Q: The target is an L10-interacting MYB domain-containing protein from Andropogoneae.

Target sequence: MPEIDWNIENTRILCGLMAEQVEKGNRPNTFLNSVGYAEVEKEFKDRTGIVLTKNQIKNKWDKLKEDFKAWRKLTTMQTGIGWNNGTINMDDEWWKKARADFPECGKFRKQPLQNEDELAICFQGIVTMDTFRDSLATSIALAWN

Starting minibinder: MSPAIRIKILILKLMIRFQKIRARRVTARLDRVDEEESRASLNEDGGGEGARRARRRFRREREDLLRELIEAARQAKAYRRALDRAEAQ

Predicted structure:
């Protein structure tokens, strides 16, 4: 099968469709339910002509979720972030420290997270729960040390 | 330091180590529950009673595991405070 071209337009369409399914209640936990997958598949085909499998939708969902989590860590765990034309305007030392703390954030130096509003609909609740779980693990690690 | 205080310190360190191992196991199980639910979601028929039972089972298991993780963190913190007190004697 040919590889999916996740260009800007196709990614925007997918993010919108995923957010619609979340708003309809088709994300019971951290993944779309089968109704959600079926609706995304149908509407994506209608809009783009591209037929996605459920696995392809899940793979992209997982990638977008990780991008959103990295973006939220980068932008909420730091203070004094400078912004220029929608891009983070910070020096090399700031980025060196950010990559040491959050290895996946380097991509955001050149381009901020795309489709942030739709991704927040999909993933903010998941990020909040993951942050809570991480804080528990950190408190136990600190007690050990 | 008295031998009794040294034994107490050792026990408290072991209790904290136990909570760390417990938390690691619980976190791995939470990740496994998420993977299992995701796989079931890809294969489920959506509206059937079997799918609803599975969703309730996953929710209950996740809730139980999260409670256990919270308890592990609470106990580790309590043991750390007791350890600090014992080491100050």
């Amino acid at each position: 099968m040919p590889e999916i071209d996740w260009n800007i337009e196709n990614t925007r369409i997918l993010c919108g469709l995923m957010a619609e399914q979340v708003e309809k209640g088709n994300r019971p936990n951290t993944f779309l339910n089968s109704v959600g997958y079926a609706e995304v598949e149908k509407e994506f085909k209608d809009r783009t002509g591209i037929v996605l499998t459920k696995n392809q939708i899940k793979n992209k969902w997982d990638k977008l979720k990780e991008d959103f989590k990295a973006w939220r860590k980068l932008t909420t765990m730091q203070t004094g972030i400078g912004w220029n034309n929608g891009t983070i305007n910070m020096d090399d030392e700031w980025w060196k420290k950010a990559r040491a703390d959050f290895p996946e954030c380097g991509k955001f130096r050149k381009q901020p997270l795309q489709n942030e509003d739709e991704l927040a609909i999909c993933f903010q609740g998941i990020v909040t729960m993951d942050t809570f779980r991480d804080s528990l693990a950190t408190s136990i690690a600190l007690a050990w040390n | 330091m008295s031998p009794a205080i040294r034994i107490k310190i050792l026990i408290l360190k072991l209790m904290i180590r136990f909570q760390k191992i417990r938390a690691r196991r619980v976190t791995a199980r939470l990740d496994r529950v998420d993977e299992e639910e995701s796989r079931a979601s890809l294969n489920e028929d959506g509206g059937g009673e079997g799918a609803r039972r599975a969703r309730r089972r996953f929710r209950r298991e996740r809730e139980d595991l999260l409670r256990e993780l919270i308890e592990a963190a609470r106990q580790a913190k309590a043991y750390r405070r007791a350890l600090d007190r014992a080491e100050a004697q």

A: Every structure and binding outcome here is computed, and none is measured.

Q: True or false: relative to the starting design, L42S would favor binding to the target.

A: False; it is predicted to disfavor binding strongly. Leu42, in the binder's first helix, packs against the target's Tyr37, Lys54 and Lys58, and its backbone hydrogen-bonds to Lys54. With serine, no reliable bound arrangement emerges. A small polar side chain probably cannot cover the aromatic ring and the lysines' hydrocarbon stems.

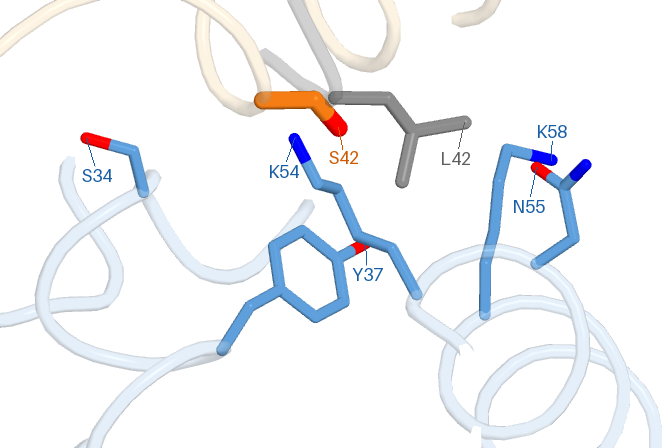
L42S near target Ser34, Tyr37, Lys54, Asn55 and Lys58, with the old side chain gray, the new one orange and target residues blue. These views use one predicted model apiece and draw its polar contacts as dashes; the text goes by what most predictions agree on, which may be fewer bonds.

Q: Predict the consequence of L42M, L66R and A76K for target engagement.

A: Probably much weaker engagement. Besides changing Leu42, this mutant puts positive charges on the binder's second helix, where Leu66 rests on target Met129 and Phe132, and Ala76 on target Ile140. Those greasy surfaces seem poor partners for charge, but the complex is too uncertain to blame any one substitution.

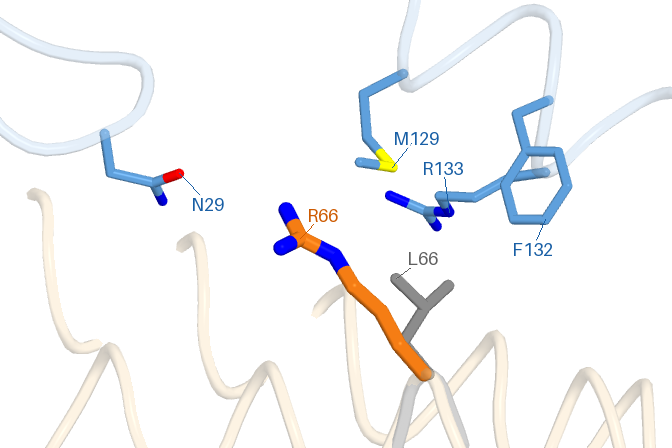
L66R, overlaid on the earlier pose, with target Asn29, Met129, Phe132 and Arg133.

Q: Is binding to the target worse or better with D45Y?

A: Neither; predicted binding is about unchanged. Asp45, in the binder's loop, only grazes target Ser34, and so does tyrosine. Binder Glu44 gains a backbone hydrogen bond to target Lys54, without evident benefit. The starting design remains the running best.

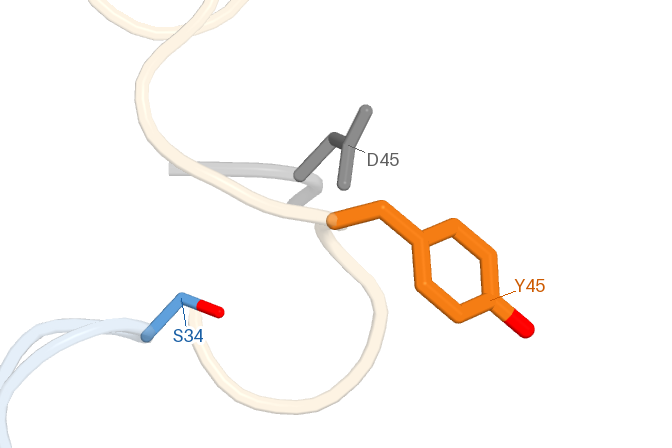
D45Y beside target Ser34.

Q: Give a verdict on L42F: tighter, looser, or same binding?

A: Looser, by prediction. Phenylalanine keeps leucine's contacts and also reaches target Asn55, but binder Ser41 loses its hydrogen bond to the backbone of target Leu32. The ring may be bulky enough to nudge its neighbor out of place. Together with the serine result, this suggests that the site selects for size as well as hydrophobicity.

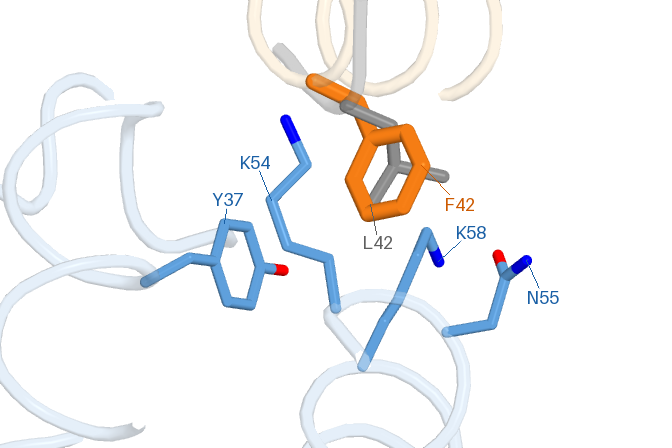
L42F among target Tyr37, Lys54, Asn55 and Lys58.

Q: I'm worried D31Q, D45S and R62N might wreck binding. Should I be?

A: Yes, binding is predicted to worsen sharply, with no trustworthy placement of the binder. In the running best, Asp31 forms a salt bridge with target Arg133, Asp45 brushes target Ser34, and Arg62 lies against target Asn29. Neutral glutamine cannot supply that charge pairing, which makes it a suspect, though the three substitutions cannot be separated.

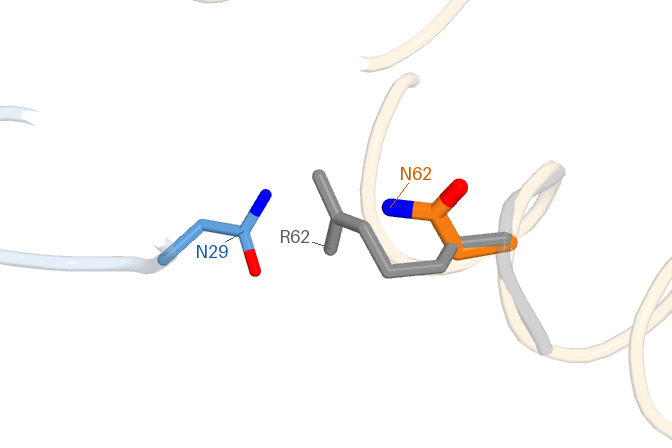
R62N, overlaid on the earlier pose, beside target Asn29.

Q: Does L66S sacrifice binding strength?

A: Yes, a great deal of predicted strength is sacrificed. Binder Leu66 covers target Met129 and Phe132, and serine here is enough to leave the whole pose in doubt. This hydrophobic patch apparently needs a substantial nonpolar partner, which would also fit the result for the mutant containing L66R.

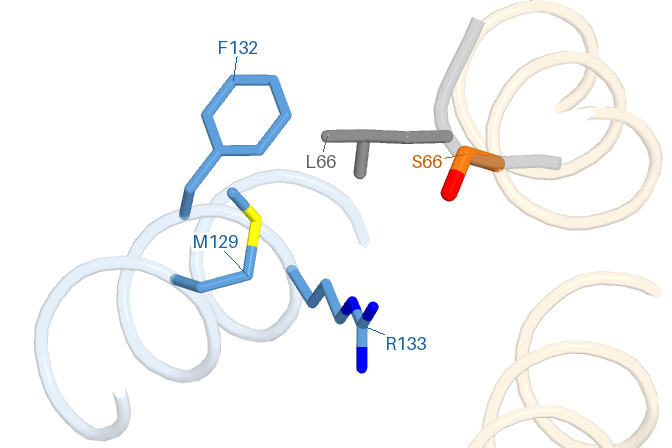
L66S with target Met129, Phe132 and Arg133.

Q: True or false: relative to the running best, R55A would favor binding to the target.

A: True, according to the prediction. Arg55, in the binder's second helix, packs against target Pro28. Alanine keeps that contact and adds a hydrogen bond from its backbone to target Asn29. Removing the long side chain may let the helix settle closer to this target loop. R55A is carried forward in the new running best.

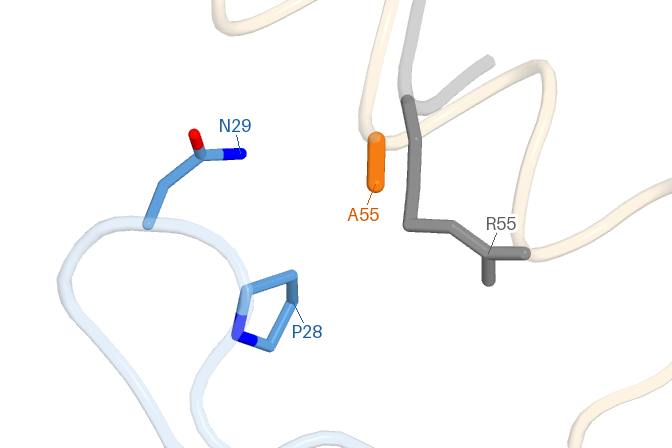
R55A beside target Pro28 and Asn29.

Q: Predict the consequence of E37V and A73V for target engagement.

A: Probably far weaker engagement, and no dependable pose. Binder Glu37 hydrogen-bonds to and rests against target Asn29, while binder Ala73 fits against target Leu136 and Ile140. Valine's side chain cannot make that hydrogen bond, and its branching may crowd the space alanine occupies. Either or both could be responsible.

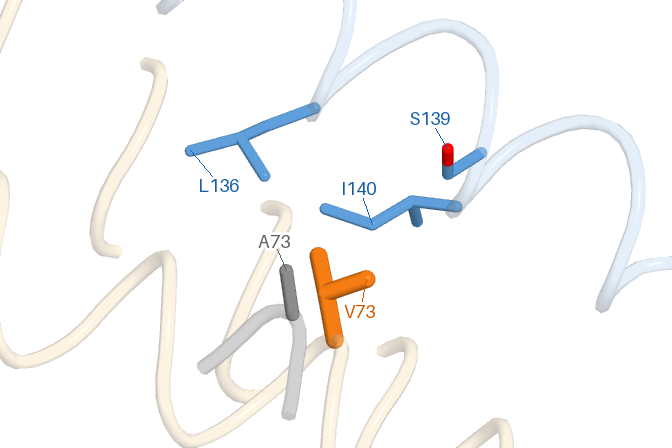
A73V with target Leu136, Ser139 and Ile140.

Q: Is binding to the target worse or better with K20L and A23S?

A: Better, as modelled. Lys20, in the binder's first helix, lies on target Ile140; leucine retains that contact and adds target Trp144. Binder position 23 goes from skimming Ile140 as alanine to packing against it as serine. Replacing a charge with a hydrophobic group plausibly suits this surface, although neither substitution is tested alone. Both join the running best.

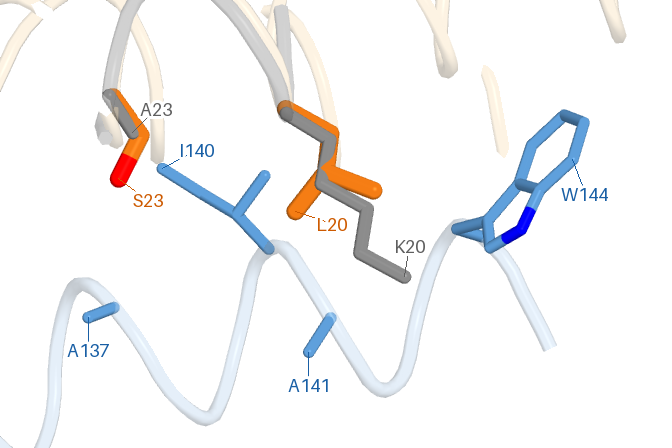
K20L and A23S with target Ala137, Ile140, Ala141 and Trp144.

Q: Give a verdict on L20I, L42F and A73L: tighter, looser, or same binding?

A: Much looser in the prediction, which finds no convincing complex. Binder Leu20 sits on target Ile140 and Trp144, Leu42 on target Tyr37, Lys54, Asn55 and Lys58, and Ala73 on target Leu136 and Ile140. All three stay hydrophobic, so shape is the likely problem. L42F is unfavorable alone in the starting design, and this is another setback involving a larger residue at 73, but their shares are unknown.

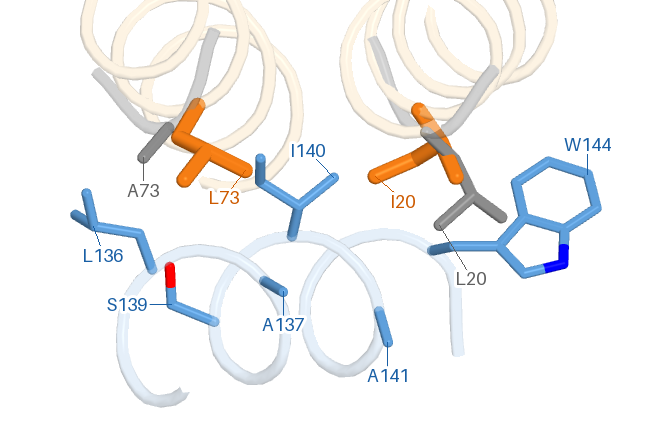
A73L and L20I, overlaid on the earlier pose, with target Leu136, Ser139, Ile140, Ala141 and Trp144.

Q: I'm worried L42E and R80F might wreck binding. Should I be?

A: Yes, predicted binding falls steeply and the binder's position becomes uncertain. Glutamate might look suited to target Lys54 and Lys58, but it gives up the nonpolar surface that Leu42 offers them and Tyr37. Binder Arg80 packs on target Ala143 and hydrogen-bonds to its backbone, a bond phenylalanine's ring cannot make. Both losses could contribute.

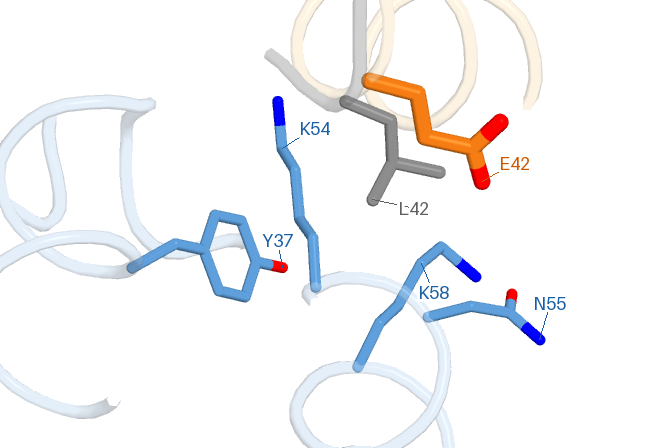
L42E among target Tyr37, Lys54, Asn55 and Lys58.

Q: Do L20F, D31E and A72K sacrifice binding strength?

A: Yes, the expected loss is large, and no credible pose remains. Phenylalanine adds bulk where binder Leu20 meets target Ile140 and Trp144. Glutamate keeps Asp31's charge but lengthens its reach toward target Arg133. Lysine brings charge to where binder Ala72 just brushes Ile140. Each could disturb the fit, and none is isolated.

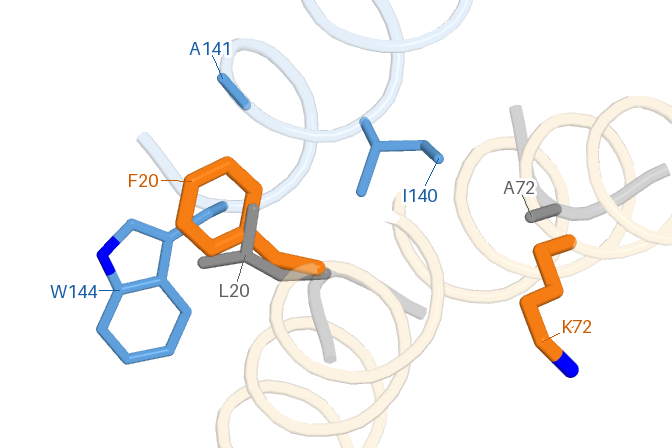
L20F and A72K with target Ile140, Ala141 and Trp144.

Q: True or false: relative to the running best, T27V, L30M and D34E would favor binding to the target.

A: True; the prediction improves. All three lie in the binder's first helix. Position 27 still only grazes target Arg133, and Met30 packs against it as leucine does. Asp34, which by now only skims target Thr30, Phe31 and Arg133, becomes a glutamate that rests on Phe31 and forms a salt bridge with target Lys65.

Binder Glu37 also gains a hydrogen bond to Thr30 and contact with Phe31, while binder Ser41 loses its bond to the backbone of target Leu32. Glutamate's extra reach at 34 is an appealing explanation, but the credit belongs to the set, and all three enter the running best.

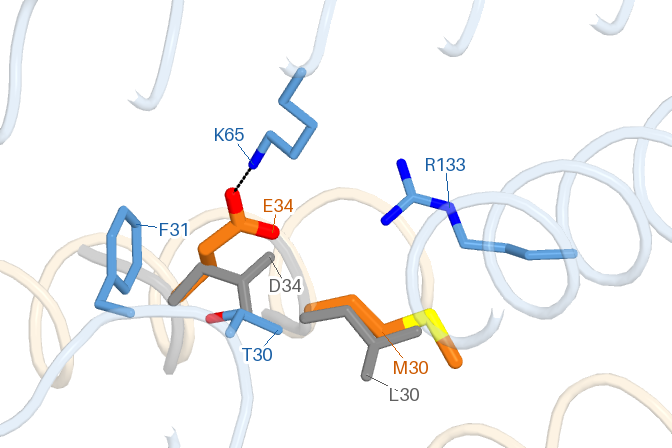
D34E and L30M with target Thr30, Phe31, Lys65 and Arg133.

Q: Predict the consequence of G46S for target engagement.

A: Probably much weaker engagement. Gly46, in the binder's loop, lightly touches target Ser34, whereas serine makes no consistent contact. Binder Glu44 loses its packing and hydrogen bond with Ser34, and Glu37 its bond to target Thr30. New contacts from binder Glu34 to Thr30 and from binder Glu35 to target Lys58 do not compensate. Glycine permits backbone angles that other residues resist, so the loop may depend on it.

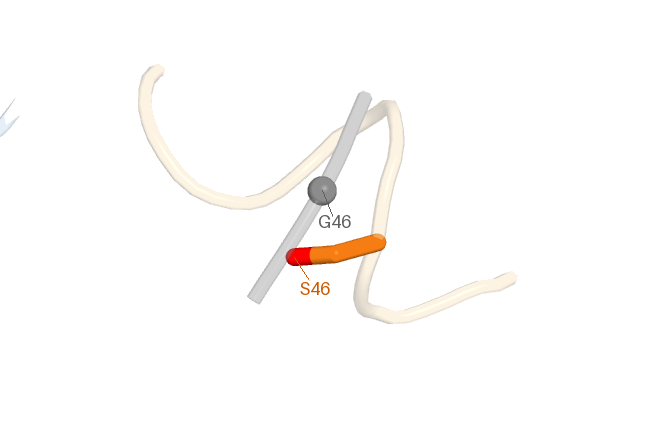
G46S, with the old binder overlaid on the new pose and no target residue close enough to draw.

Q: Is binding to the target worse or better with D31H?

A: Predicted to be far worse. Binder Asp31's salt bridge with target Arg133 disappears, and histidine finds no stable partner. Binder Glu34 also leaves target Phe31, while Glu37 and Glu44 lose their hydrogen bonds to target Thr30 and Ser34. The salt bridge seems to position much of the binder. Charge may not be the whole story, since the mutant containing D31E also fares badly, albeit with other substitutions present.

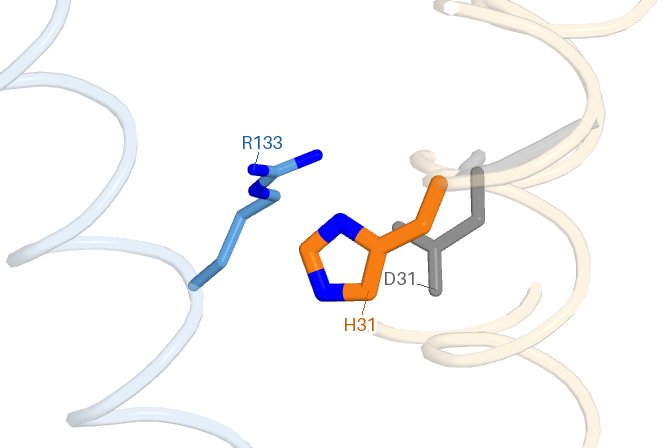
D31H beside target Arg133.

Q: Give a verdict on R52F: tighter, looser, or same binding?

A: About the same, as computed. Position 52, in the binder's second helix, has no lasting contact with the target as either arginine or phenylalanine. Binder Ala73 loses its contact with target Leu136, at no evident cost. The running best keeps Arg52.

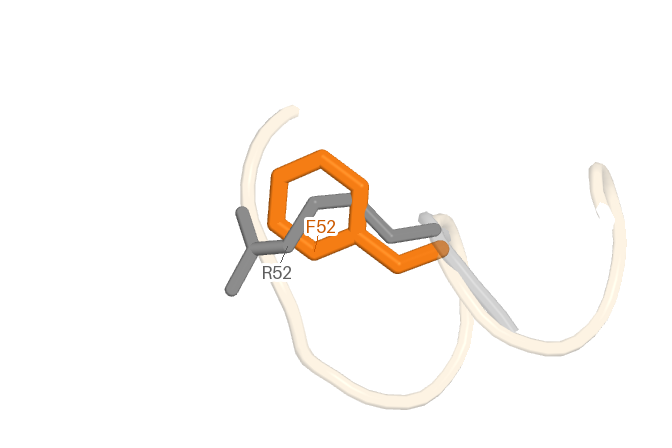
R52F, with no target residue close enough to draw.

Q: I'm worried I16V, M30Y and R80L might wreck binding. Should I be?

A: Yes, binding is expected to worsen greatly, and the complex cannot be modelled with confidence. Valine shortens binder Ile16, which packs against target Ala143 and Trp144. Tyrosine puts a rigid ring where flexible Met30 lies along target Arg133. Leucine cannot reproduce Arg80's hydrogen bond to the backbone of Ala143. Both mutants that replace Arg80 do poorly, but neither singles it out.

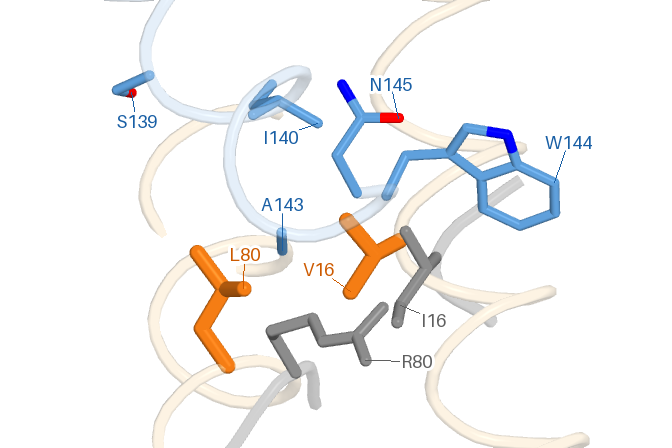
R80L and I16V with target Ser139, Ile140, Ala143, Trp144 and Asn145.

Q: Does N43S sacrifice binding strength?

A: No, predicted strength is roughly preserved. Asn43, at the end of the binder's first helix, has no persistent target contact, while serine makes backbone hydrogen bonds to target Ser34 and Lys54. Binder Ser23 gains packing on target Ile140, and Glu37 on target Thr30, but binder Glu44 loses its hold on Ser34. The gains and losses may cancel, and N43S is not carried forward.

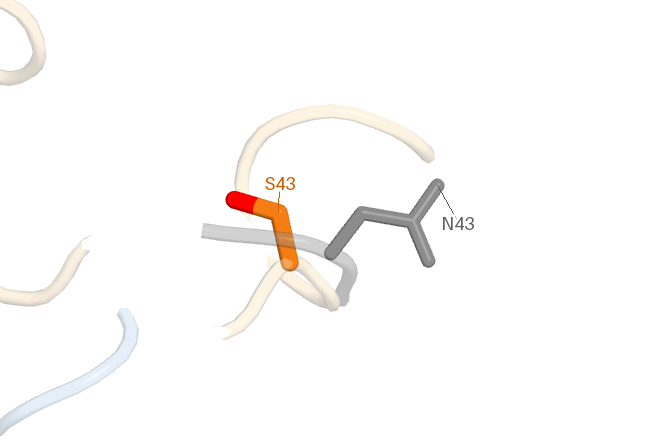
N43S, with no target residue close enough to draw.

Q: Which design is best overall?

A: The one combining R55A, K20L, A23S, T27V, L30M and D34E. It is predicted to bind far better than the starting design, with a confidently modelled interface.

Final sequence: MSPAIRIKILILKLMIRFQLIRSRRVVARMDRVEEEESRASLNEDGGGEGARRAARRFRREREDLLRELIEAARQAKAYRRALDRAEAQ

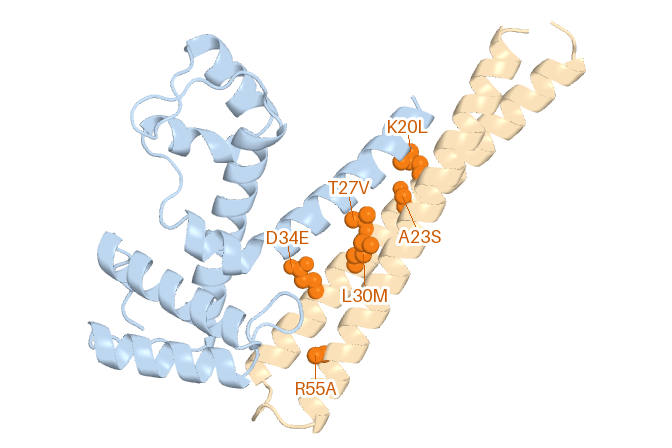
The final complex, with the target pale blue, the binder pale orange and side chains that differ from the start as orange spheres.

Q: What does this target want from a binder?

A: The predictions favor close-fitting nonpolar side chains along the target's Phe132, Leu136, Ile140, Ala143 and Trp144. The binder supplies Leu66 and Ile70 against Phe132, Leu69 against Leu136, and small Ala73 and Ala76 against Ile140, with Ile16, Arg17 and Leu20 around Trp144. At the separate patch of target Tyr37, Lys54 and Lys58, leucine at 42 does better than either serine or phenylalanine.

They also favor well-placed polar partners: binder Asp31 for target Arg133, with Met30 packed alongside, Glu34 for Lys65, Glu37 for Asn29 and Thr30, and Arg80 for the backbone of Ala143. Alanine at 55 suits target Pro28 and Asn29, which binder Arg59 also hydrogen-bonds to in the final design. Glycine is preferred to serine at 46, apparently keeping binder Glu44 against target Ser34.

The clearest things to avoid, by prediction, are serine at 42, 46 or 66, phenylalanine at 42, and histidine at 31. Enlarging Ala73, reshaping Leu20 and replacing Glu37 or Arg80 also look risky, though that evidence comes only from combined substitutions. Positions 43, 45 and 52 tolerate the substitutions tried, with no predicted gain.